# Nanobody variants against a Halobacteriales dehydratase

The target was a dehydratase from Halobacteriales.

Target sequence: MADDPPAPDDVAEGRTFTHTRTFTPADVEQFVEVSGDENPHHVEPDDEGRLVVHGLLTGTLPTKIGGDLGYVARELNYAFHRPVRTGEAVTCEMTVTAVEERADGRRVRTEYVCRDEAGETVLTGDSDGVIFDEG

Starting nanobody, numbered sequentially rather than by an antibody scheme: DVQLVESGGGLVQAGGSLRLSCAASGFTDSRYYSYWGRQAPGKGREWVSDIDPDGRVTYYASSVKGRFTISRDNAKNTLYLQMNNLKPEDTALYYCVKFARRGGRRGLVWGQGTQVTVSS

Modelled complex:
Amino acid sequence: MADDPPAPDDVAEGRTFTHTRTFTPADVEQFVEVSGDENPHHVEPDDEGRLVVHGLLTGTLPTKIGGDLGYVARELNYAFHRPVRTGEAVTCEMTVTAVEERADGRRVRTEYVCRDEAGETVLTGDSDGVIFDEG
Amino acid sequence: DVQLVESGGGLVQAGGSLRLSCAASGFTDSRYYSYWGRQAPGKGREWVSDIDPDGRVTYYASSVKGRFTISRDNAKNTLYLQMNNLKPEDTALYYCVKFARRGGRRGLVWGQGTQVTVSS
């Protein structure tokens, strides 16, 4: 399913945004190079030919949504429930839980859940951040 | 260090086919995935296809699935990309990438690329 690109004006309490991604071995190998996390399960395929996706790489699902909203995160919290492997599609659902006006923009809090195709939870979390007014 | 040299690019009419090769020289490590990427003029790099060390597991970008086939010949230390039913939007510099030792740490080694131009 194609998602509409979110925009900063879409933010309102109760709004929900989604983003789906299937991570490839190339994605994981690039993240190894950037992060330095060379754990064997990220670089050497298992018996099914899969690599384990870094938890923080899965964590980019909510941050991609945040980036499209112009969100500057001040706090991100993640709970990792199970490993994600290459070839698995993962969908993040982010819900805006609070919006507060500020002199320089809006303080925005969110919650998010990432699930695999079977509906099993792989990541949950929440965030606190700001969408600044254009200056 | 590992060096990668791509070949097989060129100018082809839409609907045509090309077979790209990526020859690796130097020490190669057979434990890791290899992949093809491409970069169209004025655009960012796009992942195209991955293949595991044994050639058993492949992945393809949706834009090329069913038209492109990645393969490897480990005896020749060569990675291939068979491209069929080419379209003008496939025009790009195609490059291969291997995860390998580079200058004392492990990382991605990139080929220089081979140009594919598909005319309408």
């Amino acid at each position: 399913m194609a998602d509409d690109p979110p925009a900063p004006d879409d933010v309102a309490e109760g709004r929900t945004f989604t983003h789906t991604r299937t991570f490839t071995p190339a994605d994981v190998e690039q993240f190894v190079e950037v992060s330095g996390d060379e754990n064997p399960h990220h670089v050497e395929p298992d018996d099914e030919g899969r690599l384990v996706v870094h938890g923080l790489l899965t964590g980019t699902l909510p941050t991609k949504i945040g980036g499209d909203l112009g969100y500057v995160a001040r706090e991100l919290n993640y709970a990792f429930h199970r490993p994600v492997r290459t070839g698995e599609a993962v969908t993040c659902e982010m819900t805006v839980t609070a919006v507060e006006e500020r002199a320089d923009g809006r303080r925005v809090r969110t919650e998010y859940v990432c699930r695999d195709e079977a509906g099993e939870t792989v990541l949950t979390g929440d965030s606190d951040g700001v969408i600044f007014d254009e200056g | 260090d590992v060096q990668l040299v791509e070949s097989g690019g060129g100018l082809v009419q839409a609907g045509g086919s090309l077979r790209l090769s990526c020859a690796a020289s130097g020490f190669t490590d057979s434990r890791y995935y290899s992949y093809w990427g491409r970069q169209a003029p004025g655009k960012g790099r796009e992942w195209v296809s991955d293949i595991d060390p044994d050639g058993r597991v492949t992945y393809y970008a949706s834009s090329v699935k069913g038209r492109f086939t990645i393969s490897r010949d480990n005896a020749k230390n060569t990675l291939y990309l068979q491209m069929n039913n080419l379209k003008p939007e496939d025009t790009a510099l195609y490059y291969c990438v291997k995860f390998a030792r580079r200058g004392g740490r492990r990382g991605l080694v990139w080929g220089q690329g081979t140009q594919v131009t598909v005319s309408s």

All structures and binding effects were computed, not measured, and should be read as predictions.

## 1. p.Tyr32Ala + p.Pro53Ser

According to the prediction, p.Tyr32Ala + p.Pro53Ser made the binder worse at holding the target. In the starting design, Tyr32 in CDR1 rested against target Val43, and Pro53 in CDR2 against target Pro45. The variant could not be placed reliably. Smaller or more polar side chains may have weakened these nonpolar contacts, but the two effects were not separated. The starting design remained the parent, the best design so far.

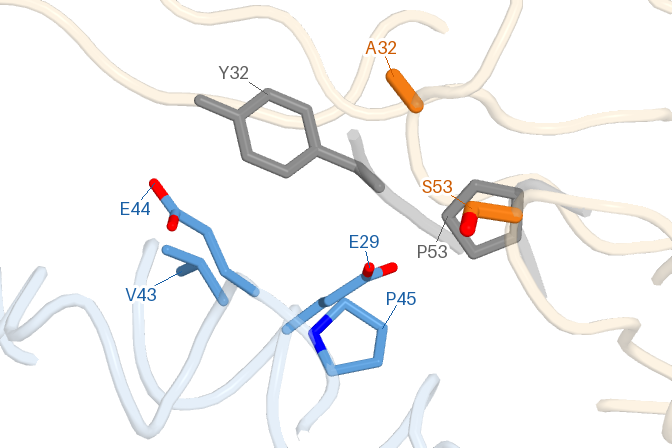
Mutations p.Tyr32Ala + p.Pro53Ser on the parent's pose near target Val43 and Pro45, with old side chains gray, new ones orange and target residues blue. The close-ups each come from a single predicted structure, whose polar contacts are dashed; some don't hold up in repeat predictions, and the text doesn't count them.

## 2. p.Arg31Leu + p.Arg102Gly

For the p.Arg31Leu + p.Arg102Gly variant, the predicted strength of binding shrank. The parent's Arg31 in CDR1 formed a salt bridge with target Glu44, while Arg102 in CDR3 only grazed target Glu33. No dependable pose emerged, though removing two positive charges near an acidic surface was a plausible cause.

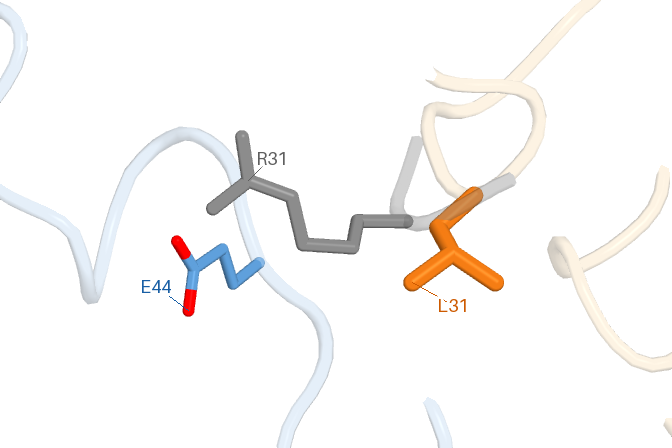
Mutation p.Arg31Leu overlaid on the parent's pose beside target Glu44.

## 3. p.Tyr32Arg + p.Ala100Gly

The p.Tyr32Arg + p.Ala100Gly variant was predicted to gain affinity. Arg32 kept the tyrosine's contact with target Val43 and added a salt bridge to target Glu29, as suits a long aliphatic chain with a charged tip. Position 100 in CDR3 had no stable contact before or after. Binder Arg31 and Tyr35 gained packing, while Trp47 and Phe99 lost some. The new bridge may explain the gain, but it was not tested apart from the glycine. Both mutations were carried forward.

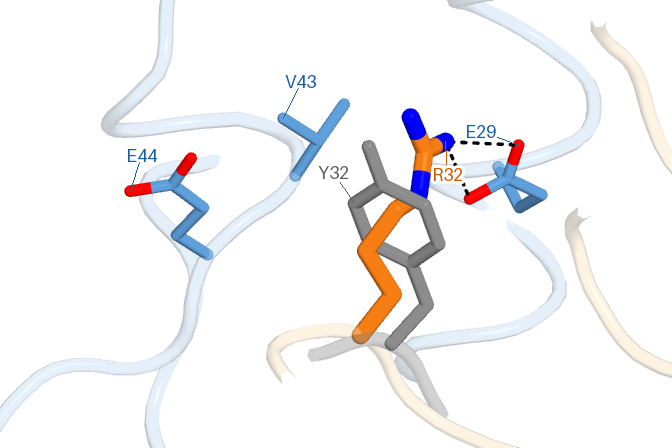
Mutation p.Tyr32Arg with target Glu29, Val43 and Glu44.

## 4. p.Phe99Asn

Following p.Phe99Asn, computed affinity increased relative to the parent. Phe99 in CDR3 had only brushed target Glu29 and Glu38, whereas Asn99 hydrogen-bonded to Glu29. Binder Tyr35 also gained a hydrogen bond to that glutamate, although Arg106 lost its salt bridge to target Glu38. A small amide probably suited these carboxylates better than a nonpolar ring. This variant became the parent.

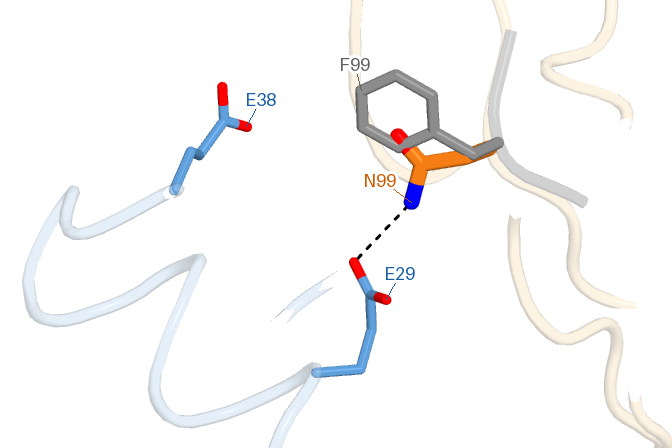
Mutation p.Phe99Asn with target Glu29 and Glu38.

## 5. p.Tyr59Asp

Introduced into this binder, p.Tyr59Asp was a large setback for predicted binding. Tyr59 in CDR2 had lain against target Thr24, Pro25, Thr86 and Gly87, hydrogen-bonding to the Thr86 side chain and the backbone of Thr86 and Gly87. The variant had no reliable pose. Aspartate probably lacked the reach and surface to replace the ring, and it added negative charge against an acidic target.

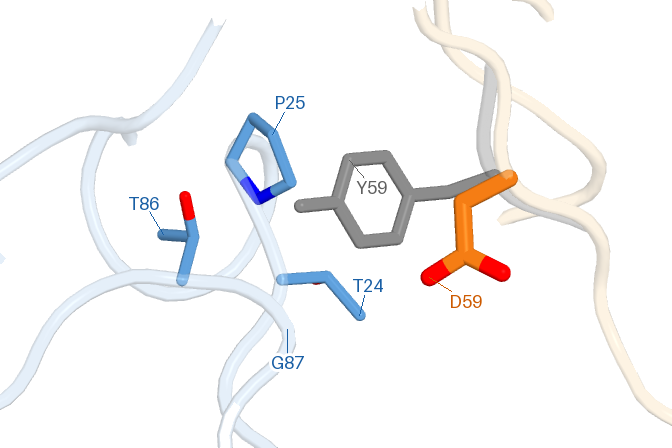
Mutation p.Tyr59Asp on the parent's pose, with target Thr24, Pro25, Thr86 and Gly87.

## 6. p.Arg56Lys + p.Val57Tyr

In the prediction, p.Arg56Lys + p.Val57Tyr in CDR2 made the binder far worse at holding the target. Arg56 had hydrogen-bonded to the backbone of target Asp47; Lys56 made no lasting contact. Tyr57 took over that bond, kept valine's contact with target Gly49 and added one with Glu48. However, binder Tyr35 lost its hold on target Pro25 and Glu29. The pair may have shifted the binder at a cost that contacts gained elsewhere did not repay.

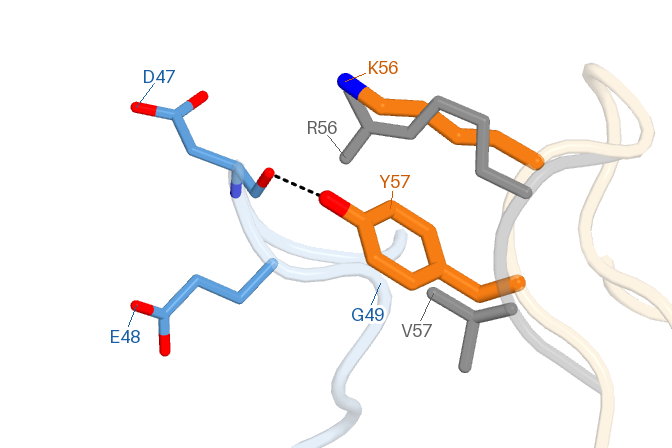
Mutations p.Arg56Lys + p.Val57Tyr with target Asp47, Glu48 and Gly49.

## 7. p.Tyr59Trp

For the p.Tyr59Trp variant, modelled binding strength fell sharply. Tryptophan covered the same target residues as tyrosine but made none of its hydrogen bonds to Thr86 and Gly87. Binder Tyr35 also lost contact with target Pro25. Aromatic packing alone therefore appeared insufficient at this position.

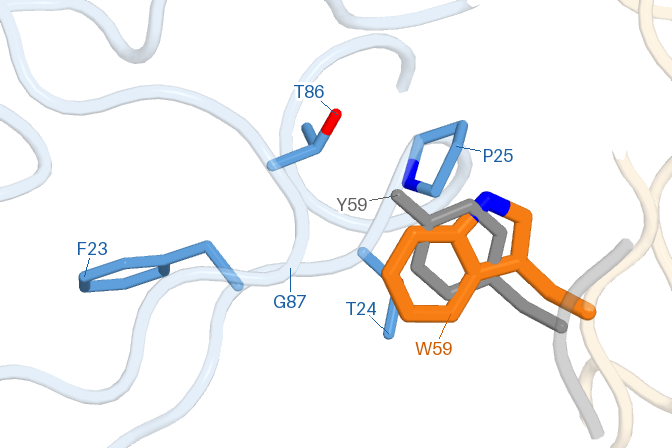
Mutation p.Tyr59Trp with target Thr24, Pro25, Thr86 and Gly87.

## 8. p.Tyr59Ser

The p.Tyr59Ser variant was predicted to lose much of the parent's affinity. Its placement on the target was uncertain. Serine retained a hydroxyl but was presumably too short to reach target Thr86 and Gly87 or cover Pro25. Together, the substitutions suggested that position 59 needed both the ring and the hydroxyl at its tip.

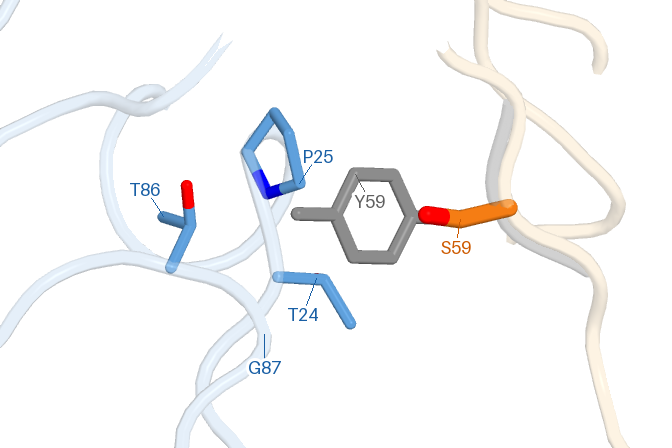
Mutation p.Tyr59Ser on the parent's pose, with target Thr24, Pro25, Thr86 and Gly87.

## 9. p.Tyr35Phe

Computed affinity decreased from the parent's level after p.Tyr35Phe. Tyr35 in CDR1 had contacted target Pro25, Ala26 and Glu29 and hydrogen-bonded to the glutamate. Phe35 touched Ala26 and Gln30 instead. Binder Trp47 and Arg56 also lost hydrogen bonds, despite some new packing elsewhere. The hydroxyl probably helped to anchor the ring at target Glu29.

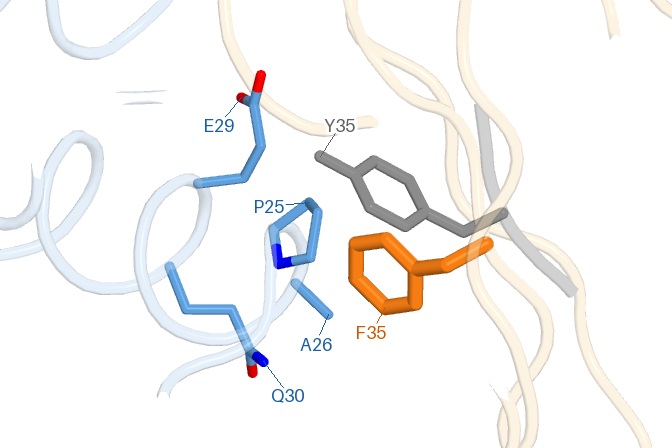
Mutation p.Tyr35Phe with target Pro25, Ala26, Glu29 and Gln30.

## 10. p.Arg56Leu

The p.Arg56Leu mutation was a major setback for modelled binding. A leucine side chain could not supply arginine's hydrogen bond to the backbone of target Asp47, and no trustworthy pose was found. Replacing a positive charge with a hydrophobic group beside target Asp47 and Glu48 may also have been costly.

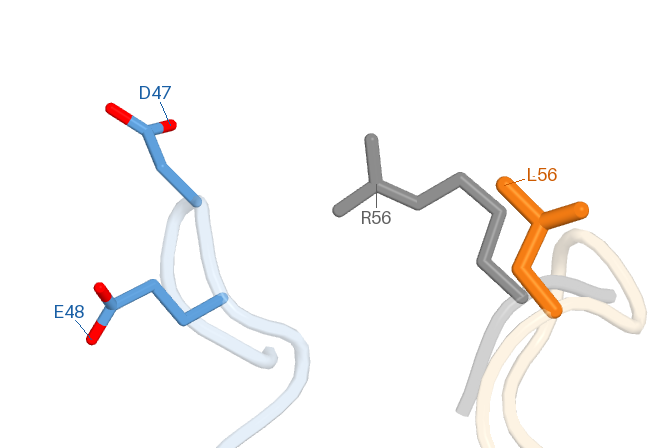
Mutation p.Arg56Leu with target Asp47 and Glu48.

## 11. p.Arg32His

According to the prediction, p.Arg32His left the binder far less able to hold the target. In the parent, Arg32 formed salt bridges with target Glu29 and Glu38 and lay against Val43. The variant's pose was unresolved, but histidine, shorter and mostly neutral, was unlikely to bridge both carboxylates.

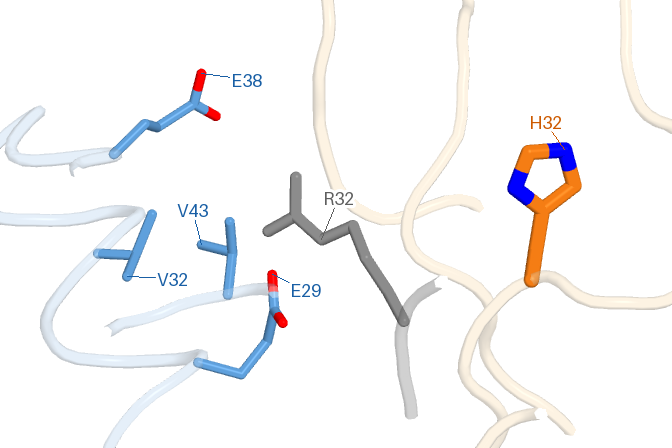
Mutation p.Arg32His on the parent's pose, with target Glu29, Val32, Glu38 and Val43.

## 12. p.Asp52Ser

For the p.Asp52Ser variant, predicted binding strength grew greatly. Asp52 in CDR2 had only skimmed target Gly49, and Ser52 made no persistent contact. Binder Arg56 even lost its bond to target Asp47, so the contacts did not explain the gain. One possibility was reduced repulsion from the acidic target loop containing Asp47 and Glu48. The mutation was carried forward.

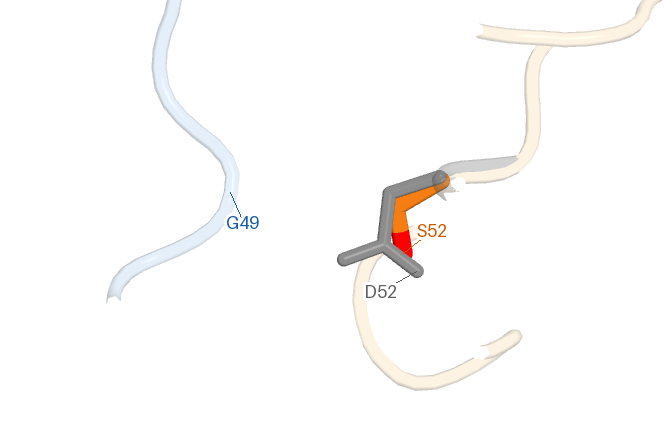
Mutation p.Asp52Ser with target Gly49.

## 13. p.Tyr33Thr + p.Leu108His

The p.Tyr33Thr + p.Leu108His variant was predicted to suffer a large loss of affinity. Tyr33 in CDR1 had packed against target Pro25 and Pro45 and hydrogen-bonded to the Gly49 backbone. Leu108 in CDR3 had rested on target Glu29 and Glu33. No reliable complex resulted. Threonine probably could not span both prolines, though either mutation could have caused the loss.

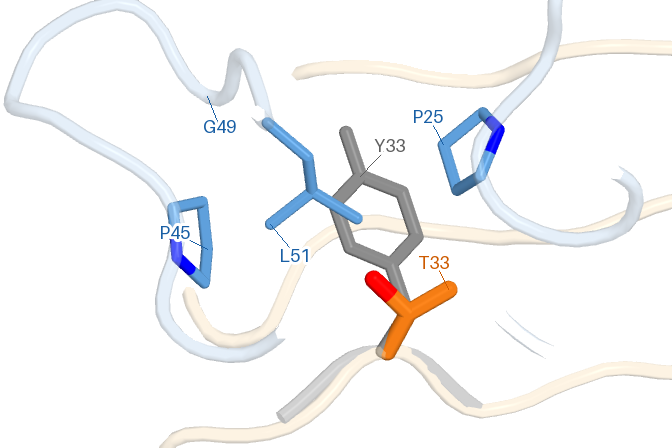
Mutation p.Tyr33Thr on the parent's pose, with target Pro25, Pro45, Gly49 and Leu51.

## 14. p.Tyr59Arg + p.Leu108Lys

Following p.Tyr59Arg + p.Leu108Lys, computed affinity dropped far below the parent's. The mutations replaced the ring against target Thr24, Pro25 and Gly87 and the leucine against target Glu29 and Glu33. The variant could not be positioned with confidence. Added positive charge apparently did not compensate for the original fit, although the individual effects were unknown.

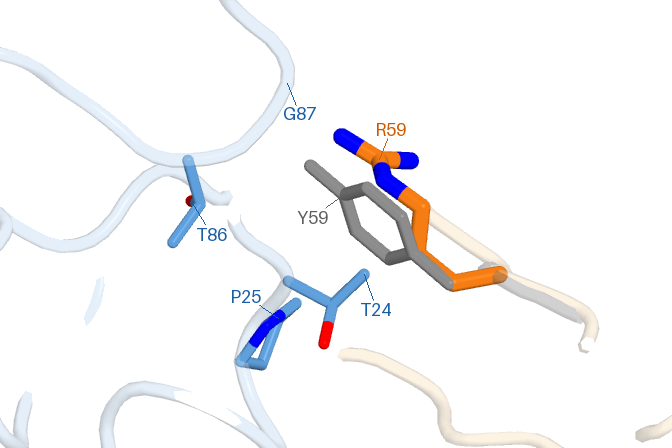
Mutation p.Tyr59Arg on the parent's pose, with target Thr24, Pro25, Thr86 and Gly87.

## 15. p.Arg32Lys + p.Tyr33Phe

Introduced together, p.Arg32Lys + p.Tyr33Phe were a severe setback for predicted binding. No dependable pose was obtained. Lysine kept the charge but lacked the broad guanidinium group that had engaged target Glu29 and Glu38. Phenylalanine kept the ring but lacked a hydroxyl for the backbone of target Gly49. Either conservative change, or both, may have been responsible.

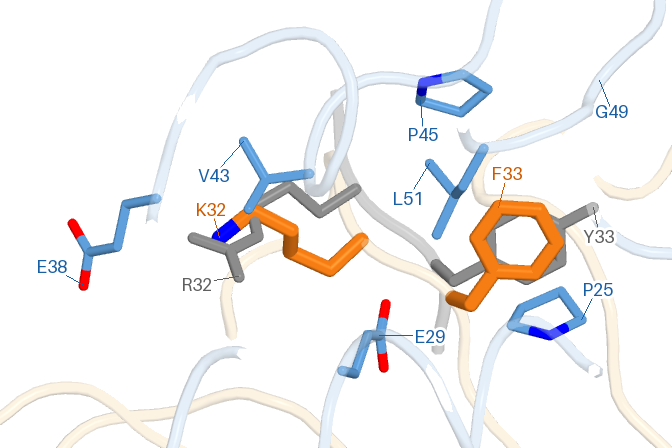
Mutations p.Arg32Lys + p.Tyr33Phe with target Pro25, Glu29, Glu38, Pro45 and Gly49.

## 16. p.Tyr35Ile

In the prediction, p.Tyr35Ile made the binder much worse at holding the target. Ile35 touched only target Ala26, giving up Pro25 and both the packing and hydrogen bond at Glu29. Binder Arg32 also lost its bridge to target Glu38, and Tyr59 its bond to target Gly87. The shorter, branched side chain seemed to unsettle the wider interface, and the parent was retained.

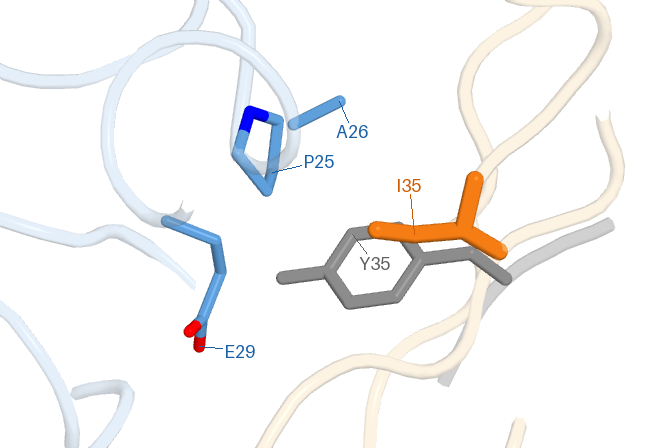
Mutation p.Tyr35Ile with target Pro25, Ala26 and Glu29.

## Final design and target preferences

The best design came from trial 12 and carried p.Tyr32Arg + p.Asp52Ser + p.Phe99Asn + p.Ala100Gly. It was predicted to bind far better than the start, with a confidently modelled interface.

Final sequence: DVQLVESGGGLVQAGGSLRLSCAASGFTDSRRYSYWGRQAPGKGREWVSDISPDGRVTYYASSVKGRFTISRDNAKNTLYLQMNNLKPEDTALYYCVKNGRRGGRRGLVWGQGTQVTVSS

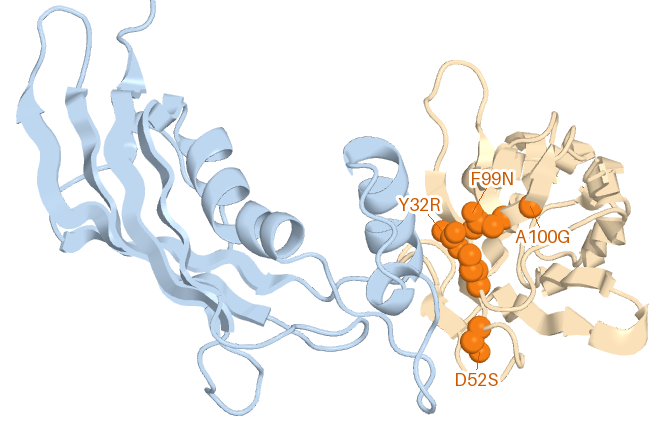
The final complex, with the target pale blue, the binder pale orange and side chains differing from the start as orange spheres.

The predictions favored a binder that surrounded target Glu29 with polar partners: arginine at position 32, which also reached target Glu38, tyrosine at 35 and asparagine at 99. Binder tyrosines 33, 35 and 59 packed around target Pro25, each adding a hydrogen bond. Near the target's acidic loop, the favored binder had serine rather than aspartate at 52 and kept arginine at 31 and 56, although positions 31 and 33 were tested only in paired mutations. The predictions argued against shortening these tyrosines, removing their hydroxyls or replacing Arg32, and against trading well-packed side chains for positive charge alone.